The surface covered on the target, a DUF559 domain-containing protein from Brevibacterium, is a patch of helices and loops where leucines, valines and phenylalanines lie among charged side chains. A 93-residue minibinder meets it with helices and a β-sheet. All structures and outcomes here come from computer prediction, and real binding may differ.

Target sequence: MRQVILHRHRQLKQIDFFDLQLVTVPHLLVELGSHLSLLELVQFGDAAVSKRFGGPKTTVESLQTELATRRQVRSRRRIEKAFSLVRLTVDSPRETWLRLWLIDNGFPEPVVHPQVLCRIKNVILQPDLGYPEFKLAIEYEGDHHRSSAGQFNTDIERQQLLEAEGWTVLRVTKKTDMATFGKLLNTHLNNPA

Starting binder: MKEKKATVEASNGETLTVEKIDKSELPEAIEDLDIFGISDNNFIFGRINEKGELIVHIISKKSKKAFFVKLKKRFLKNLSKDFKKILKAVEKI

Computed backbone of the complex, before any changes:
Amino acid sequence: MRQVILHRHRQLKQIDFFDLQLVTVPHLLVELGSHLSLLELVQFGDAAVSKRFGGPKTTVESLQTELATRRQVRSRRRIEKAFSLVRLTVDSPRETWLRLWLIDNGFPEPVVHPQVLCRIKNVILQPDLGYPEFKLAIEYEGDHHRSSAGQFNTDIERQQLLEAEGWTVLRVTKKTDMATFGKLLNTHLNNPA
Amino acid sequence: MKEKKATVEASNGETLTVEKIDKSELPEAIEDLDIFGISDNNFIFGRINEKGELIVHIISKKSKKAFFVKLKKRFLKNLSKDFKKILKAVEKI
Repeated sequence: MRQVILHRHRQLKQIDFFDLQLVTVPHLLVELGSHLSLLELVQFGDAAVSKRFGGPKTTVESLQTELATRRQVRSRRRIEKAFSLVRLTVDSPRETWLRLWLIDNGFPEPVVHPQVLCRIKNVILQPDLGYPEFKLAIEYEGDHHRSSAGQFNTDIERQQLLEAEGWTVLRVTKKTDMATFGKLLNTHLNNPA
Repeated sequence: MKEKKATVEASNGETLTVEKIDKSELPEAIEDLDIFGISDNNFIFGRINEKGELIVHIISKKSKKAFFVKLKKRFLKNLSKDFKKILKAVEKI
């Protein structure tokens, strides 16, 4: 598979793209840094280090090394901050948005895809985000995830299995009132033991 | 009412469509992309799919807008000429 892609890359190199320079992903993201918002840059970074679809394109270390070896970088502090916020195993830009929203609103940084042993099925459940010390999971529900009955039933069972392990599950969608969600979340994080 | 698409007449006489997209769509796409390039005016992201089609995403350095185009295999013989037309269309949208 990669041999076919490499051959086609050579064909593209032989074609004049108005001075196209083929670059690595770390090089690209550093150059993109002055053209993207902090959120957008973290979303790109999260996607670039994701293990989905054939493994990661790069690593957090490679991103940070690329930045550190450059002498002059426009928006260096913002790029450095973005790379420090890149996390492994993020599955979508919406998860990145939610994680950063939590941080920006004074909540502790959540764990990405915390591991929850489901004793009933002897499997590991991994909600989108969570606070394991509070047994609190946060799931982002995209409109496309609910387009099939099979996915909806899987989501119901998943929540029931998490609850059977003592976890509370909070769900966020594009239409969620985030001020209300924040108050609800604050209640769960401040509940005395 | 800004245009979301532009058509380009390719060298082979066929029509290509350049579509403006939301930048929020790009992070999901980057997981599939294998070709990363920079030119004077653009960032270019690409891959060749199983059918031999070239999938291209473009971010303009000036406008900071994002664009998408899919080039079927038969367009690759004259890609250099057709890509210049694509980049002109990007400037119109």

Every swap is made in the binder, and each mutant is compared with the parent sequence, meaning the best design so far.

Q: What do Glu28→Asn and Asp40→Met do together?

A: They are expected to hurt, so the parent sequence stays. In the binder's first helix, Asn28 rests against target Pro93 as the glutamate did. In a loop, Met40 removes a negative charge near target Asp19 but only grazes that residue. Binder Phe45 also loses contact with target Leu32. Any relief from charge repulsion seems insufficient, though neither swap can be blamed individually.

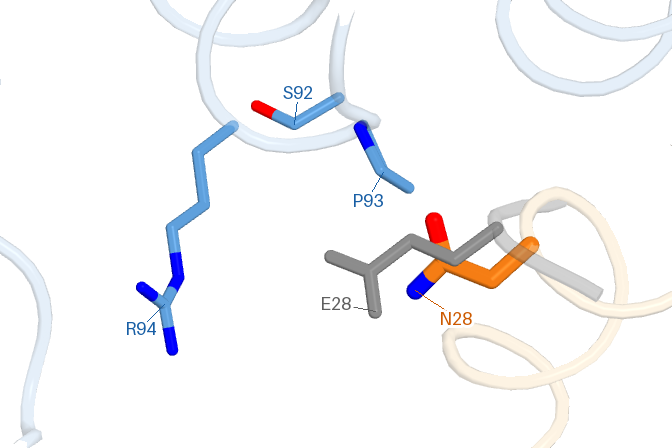
Glu28→Asn is shown near target Ser92, Pro93 and Arg94, with the old side chain gray, the new one orange and target residues blue. Dashes in these pictures mark polar contacts in a single prediction; the text goes by what most predictions agree on, which may be fewer bonds.

Q: How does the binder fare with Lys23→Leu and Asp32→Lys?

A: This mutant is expected to be a stronger binder and becomes the parent sequence. Both positions are in the first helix. Position 23 trades a salt bridge with target Glu40 for hydrophobic contact with target Phe44. Lys32 lies against target Phe53, which the shorter aspartate only brushed, and binder Glu31 gains a hydrogen bond to target Ser50. Better coverage of the two aromatic rings may explain the gain.

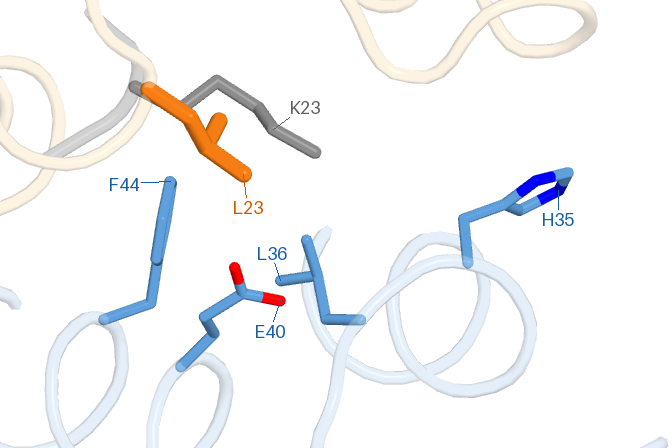
Lys23→Leu is shown with target His35, Leu36, Glu40 and Phe44.

Q: What happens with Asp34→Ala and Ile38→Phe?

A: The pair is expected to hurt badly and is discarded. Both sit on the binder's third strand. In the parent sequence, Asp34 forms salt bridges with target Arg8 and Lys57, while Ile38 pairs its backbone with target Gln21 and nestles against target Val23, Leu28 and Glu31. The mutant cannot be placed reliably on the target, so its contacts are unknown. Lost charge pairing or an oversized ring could be responsible.

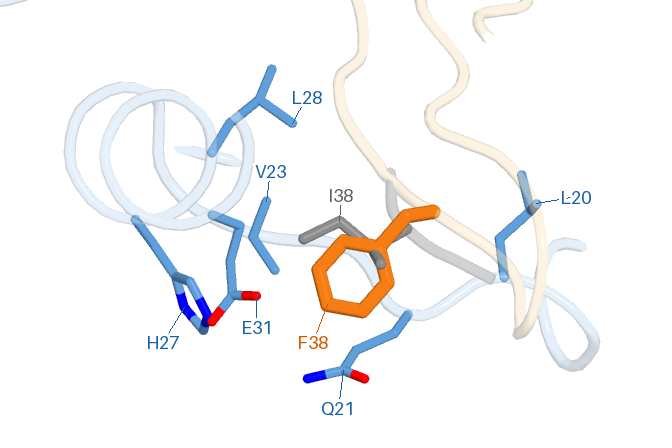
Ile38→Phe is shown among target Gln21, Val23, Leu28 and Glu31.

Q: What about Ile35→Ser and Gly37→Ser, on the same strand?

A: A much weaker binder is expected, and the parent sequence stands. Ile35 normally touches target Leu12 and Phe17, and Gly37 skims the target stretch from Leu20 to Val23. The prediction finds no trustworthy arrangement for the mutant. Replacing isoleucine with a small polar side chain plausibly leaves a hydrophobic patch uncovered, although the swaps are not separated here.

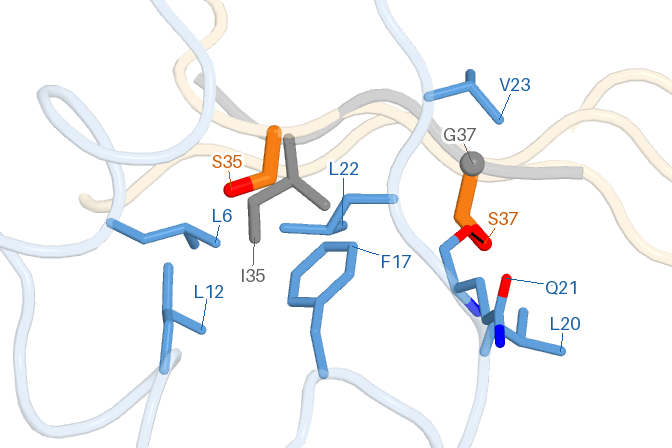
Ile35→Ser and Gly37→Ser are shown near target Leu12, Phe17, Leu20 and Leu22.

Q: How do Phe36→Tyr and Gly37→Ala compare with the parent sequence?

A: They are expected to make little difference and are not kept. Tyr36 preserves the backbone hydrogen bond to target Val23 and the contacts with target Val25 and Leu28, and now leans on Val23 too. Ala37 reaches target Leu20 and Leu22. There appears to be room for a side chain at 37, which points toward Ile35 as the likelier loss in the serine mutant.

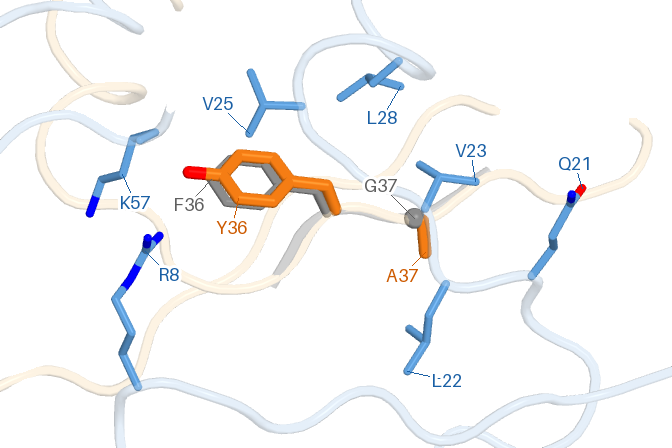
Phe36→Tyr and Gly37→Ala are shown beside target Leu22, Val23, Val25 and Leu28.

Q: What follows from Leu23→Ala and Glu31→Asp?

A: This mutant is expected to be a far weaker binder and is dropped. Both swaps shorten side chains in the first helix. Ala23 no longer reaches target Phe44. Asp31 keeps contact with target Phe53 but gives up the glutamate's salt bridge with target Arg52, its hydrogen bond to Ser50 and its contact with Ala47. The helix probably loses its hold at both ends.

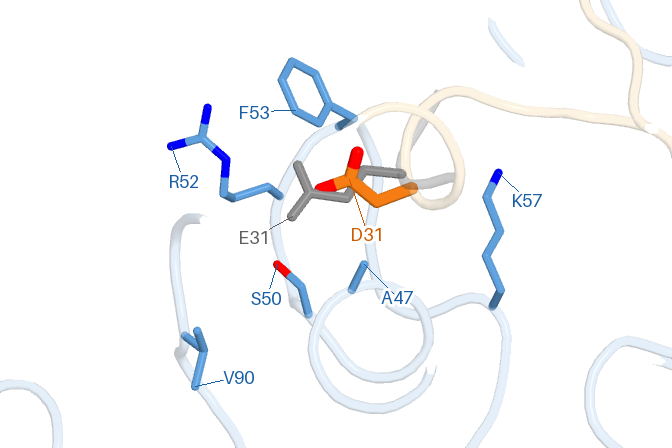
Glu31→Asp is shown with target Ala47, Ser50, Arg52 and Phe53.

Q: What does Ile30→Phe do by itself?

A: It is expected to help, and the mutant becomes the parent sequence. From the first helix, isoleucine touches target Phe44 and Ala47. Phenylalanine keeps both, extends to target Ala48 and Lys57, and makes a backbone hydrogen bond with Lys57. The larger ring probably fills this largely hydrophobic space better, even though binder Asp34 loses its salt bridge with Lys57 and binder Ile59 parts from Phe44.

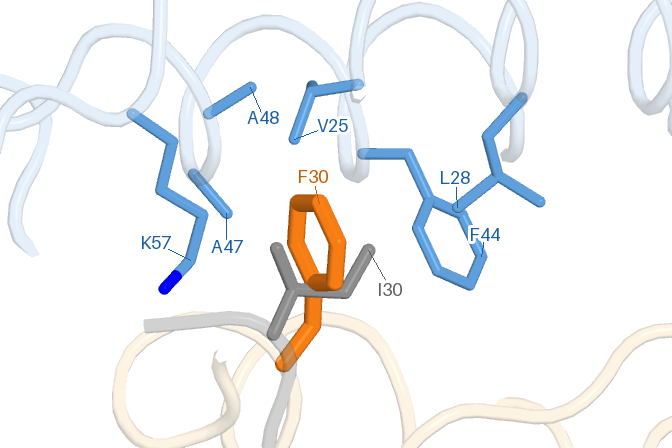
Ile30→Phe is shown among target Val25, Leu28, Phe44, Ala47, Ala48 and Lys57.

Q: What is the effect of Ser24→Glu and Glu31→Pro?

A: A stronger binder is expected, and both first-helix swaps are carried forward. Ser24 has no lasting contact, and Glu24 only brushes target Pro93. Pro31 gives up the bonds to target Ser50 and Arg52, but lies against target Ala47, Arg52 and Phe53 and retains a backbone hydrogen bond with Lys57. Binder Phe30 loses its own bond to Lys57 and gains target Val25, while binder Leu23 now rests on target Glu40. Proline's compact, rigid ring may suit this end of the helix, though the credit belongs to the pair. A negative charge at 31 is apparently dispensable.

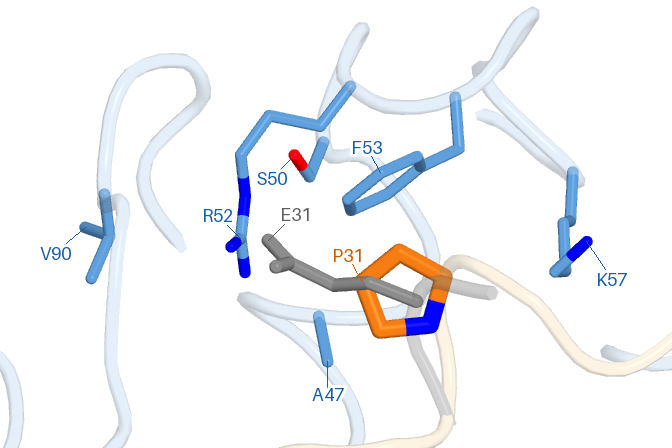
Glu31→Pro is shown near target Ala47, Arg52, Phe53 and Lys57.

Q: Do Glu28→Ile and Ile35→Leu change anything?

A: Binding is expected to stay about the same, and so the parent sequence remains. Ile28 meets target Pro93 just as glutamate does. On the strand, Leu35 keeps target Leu12 and Phe17 and adds Leu22. Together with the serine mutant, this suggests that position 35 needs hydrophobic bulk more than one exact shape.

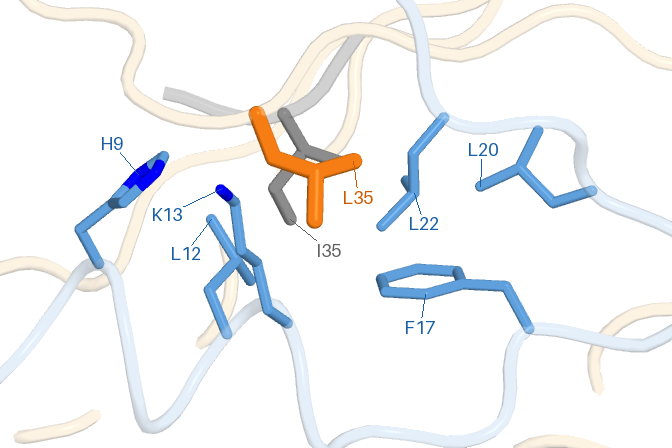
Ile35→Leu is shown with target Leu12, Phe17 and Leu22.

Q: What does Asp34→Gln do?

A: The swap is expected to be neutral and is not adopted. In this parent sequence, Asp34 only skims target His9 and Lys57. The longer glutamine hydrogen-bonds to His9 and touches target Leu12, perhaps without benefit because water can satisfy such polar groups equally well. The tolerance here also makes Ile38→Phe the likelier culprit when it accompanies Asp34→Ala, though that mutant has a different parent sequence.

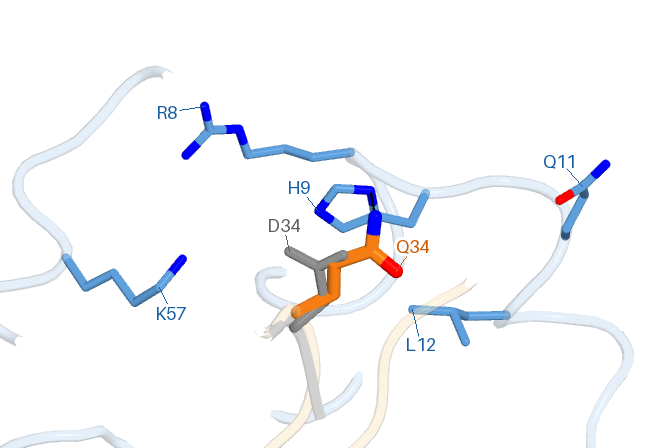
Asp34→Gln is shown beside target His9, Leu12 and Lys57.

Q: And Ser39→Thr?

A: No real change is expected, and serine stays. This residue on the third strand grazes target Leu20, and threonine grazes both Leu20 and Asp19. The added methyl group probably buries too little surface to matter.

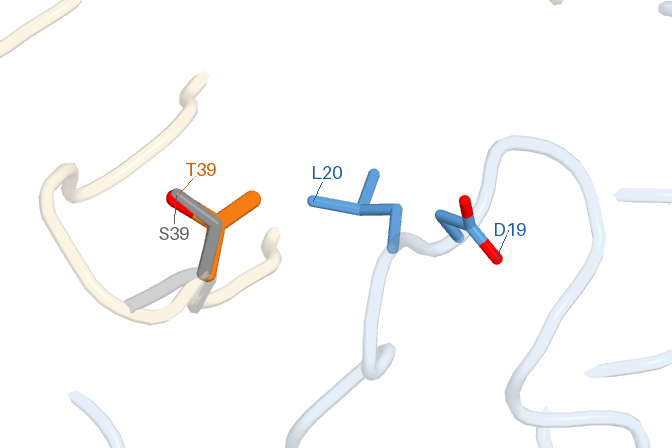
Ser39→Thr is shown next to target Asp19 and Leu20.

Q: How does a mutant with Leu26→Phe and Pro27→Gly fare?

A: It is expected to be a weaker binder and is set aside. In the first helix, Phe26 touches target Phe44 as leucine does. Pro27 fits against target Gln43, Phe44 and Pro93, whereas glycine makes only faint contact with Ala47 and Pro93. Binder Phe30 also loses target Val25. Removing the proline ring may leave a gap and loosen the helix, but either swap could contribute.

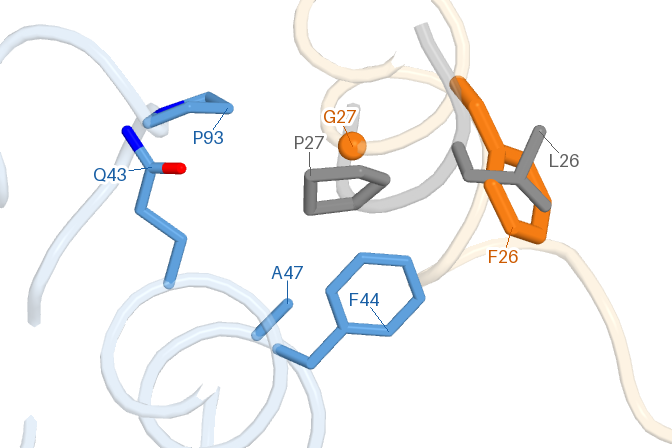
Leu26→Phe and Pro27→Gly are shown with target Gln43, Phe44, Ala47 and Pro93.

Q: What comes of Phe36→Thr and Ile38→Leu?

A: These strand swaps are expected to hurt, leaving the parent sequence in place. Backbone pairing with target Val23 and Gln21 survives, and Leu38 keeps the isoleucine's contacts with target Val23 and Glu31. Thr36 adds a hydrogen bond to the Val23 backbone and still touches target Leu28, but loses Val25 and Lys57. Since tyrosine is tolerated at 36, the missing aromatic ring is the likelier cause.

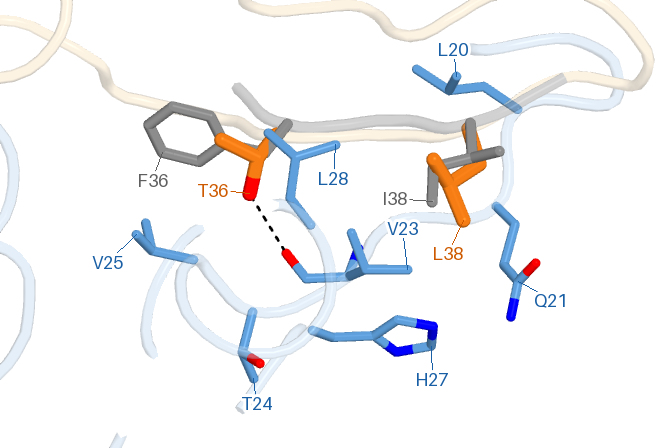
Phe36→Thr and Ile38→Leu are shown near target Gln21, Val23, Val25 and Leu28.

Q: What do Phe43→Tyr and Phe83→Trp do?

A: They are expected to leave binding much as it is, and neither is retained. On the fourth strand, Tyr43 keeps the ring's contacts with target Leu28, Glu31, Leu32 and His35, adding hydrogen bonds to His35 and the Glu31 backbone. In the second helix, Trp83 reaches target Phe18, where phenylalanine has no stable contact. Binder Lys64 loses its salt bridge with target Glu40, so gains and losses may cancel.

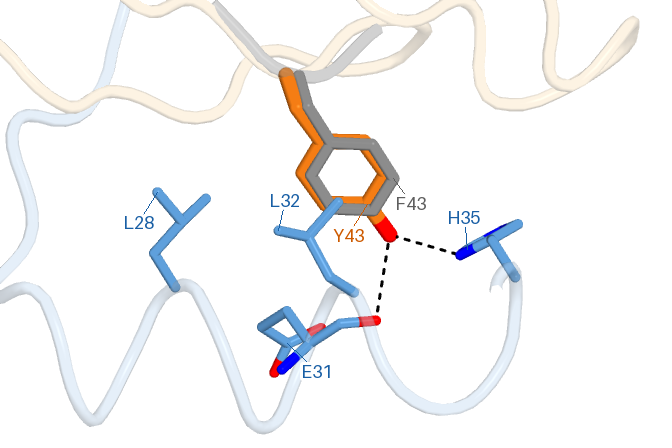
Phe43→Tyr is shown against target Leu28, Glu31, Leu32 and His35.

Q: What happens with Gly37→Tyr and Lys84→Tyr?

A: This mutant is expected to bind about as well as the parent sequence, which stays. Unlike glycine, Tyr37 settles against target Phe17, Leu20, Gln21 and Leu22 and hydrogen-bonds to the backbone of target Leu12. Position 84, in the second helix, remains clear of the target. The contacts do not explain why so much added surface brings no gain.

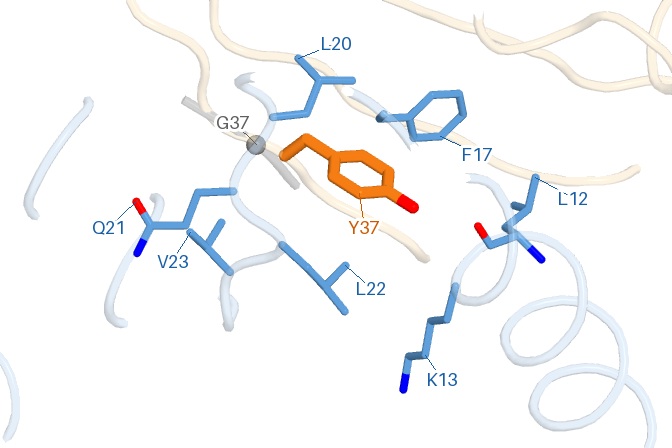
Gly37→Tyr is shown among target Leu12, Phe17, Leu20, Gln21 and Leu22.

Q: How about Glu24→Tyr and Ile48→Ala?

A: Together they are expected neither to help nor to hurt, and they are not kept. Tyr24 lies more fully against target Pro93 than glutamate does. On the fourth strand, Ala48 still touches target Leu12 despite being smaller. Both positions may be forgiving, or their effects may offset each other.

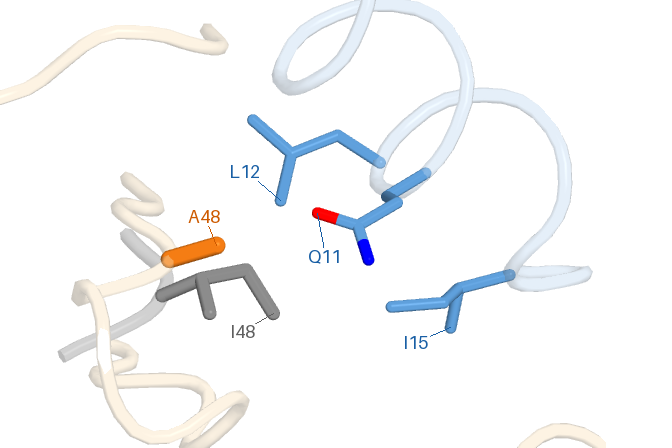
Ile48→Ala is shown near target Gln11, Leu12 and Ile15.

Q: What does Leu26→Phe do alone?

A: It is expected to hurt, so leucine is kept. Either side chain touches target Phe44, but the neighbors shift: binder Phe45 loses Phe44, binder Ile59 gains it, and binder Leu23 moves to it from target Glu40. The larger ring may disturb an already close fit. This swap could therefore account for some or all of the loss seen alongside Pro27→Gly.

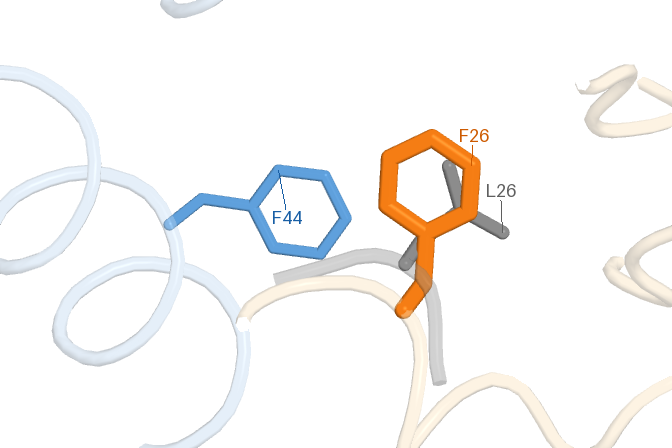
Leu26→Phe is shown beside target Phe44.

Q: What is the result of Asp34→Ser and Lys64→Met?

A: Little change is expected, and the parent sequence stands. Ser34 loses the aspartate's faint contacts with target His9 and Lys57. On the sixth strand, Met64 exchanges the lysine's salt bridge with target Glu40 and contact with Leu36 for contact with target His35, which binder Lys61 no longer touches. These polar interactions appear to be replaceable.

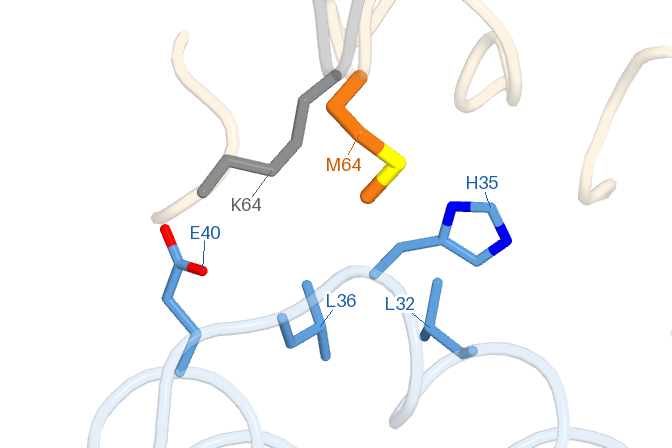
Lys64→Met is shown with target Leu32, His35, Leu36 and Glu40.

The best design overall carries Lys23→Leu, Ser24→Glu, Ile30→Phe, Glu31→Pro and Asp32→Lys, all in the first helix. It is expected to be a much stronger binder than the starting design, and its interface is predicted with confidence.

Final binder: MKEKKATVEASNGETLTVEKIDLEELPEAFPKLDIFGISDNNFIFGRINEKGELIVHIISKKSKKAFFVKLKKRFLKNLSKDFKKILKAVEKI

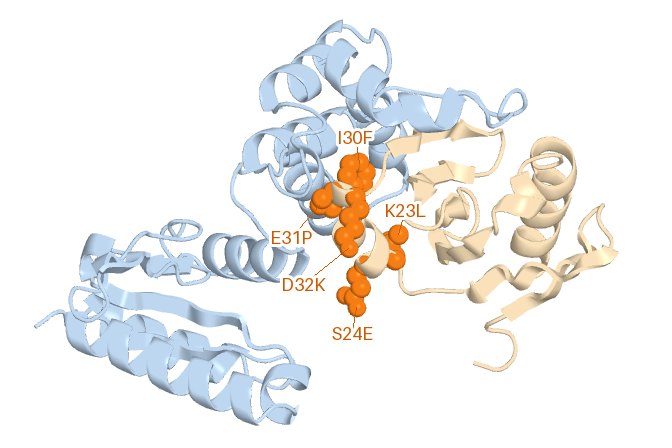
The whole final complex is shown with the target pale blue, the binder pale orange and the side chains that differ from the start as orange spheres.

Against this target, the predictions favor a helix fitted closely over target Phe44, Ala47, Ala48 and Phe53. The clearest single gain comes from phenylalanine at binder position 30, while position 26 prefers leucine to phenylalanine. The favored helix also has Leu23, Pro27, Pro31 and Lys32, although those positions are only tested in pairs.

They also favor a strand whose backbone pairs with target Gln21 and Val23, carrying isoleucine or leucine at binder position 35, an aromatic ring at 36 and isoleucine at 38. Beside it, binder Phe43 and Phe45 cover target Leu28 and Leu32, with tyrosine tolerated at 43. Binder positions 34, 37, 39 and 64 appear more permissive, and extra hydrogen bonds from 34, 37 or 43 bring no predicted gain.

The changes to avoid are an aromatic ring at 26 and, on the evidence of paired swaps, a ring at 38, small polar residues at 35 or 36, and shortening 23 and 31 together to alanine and aspartate.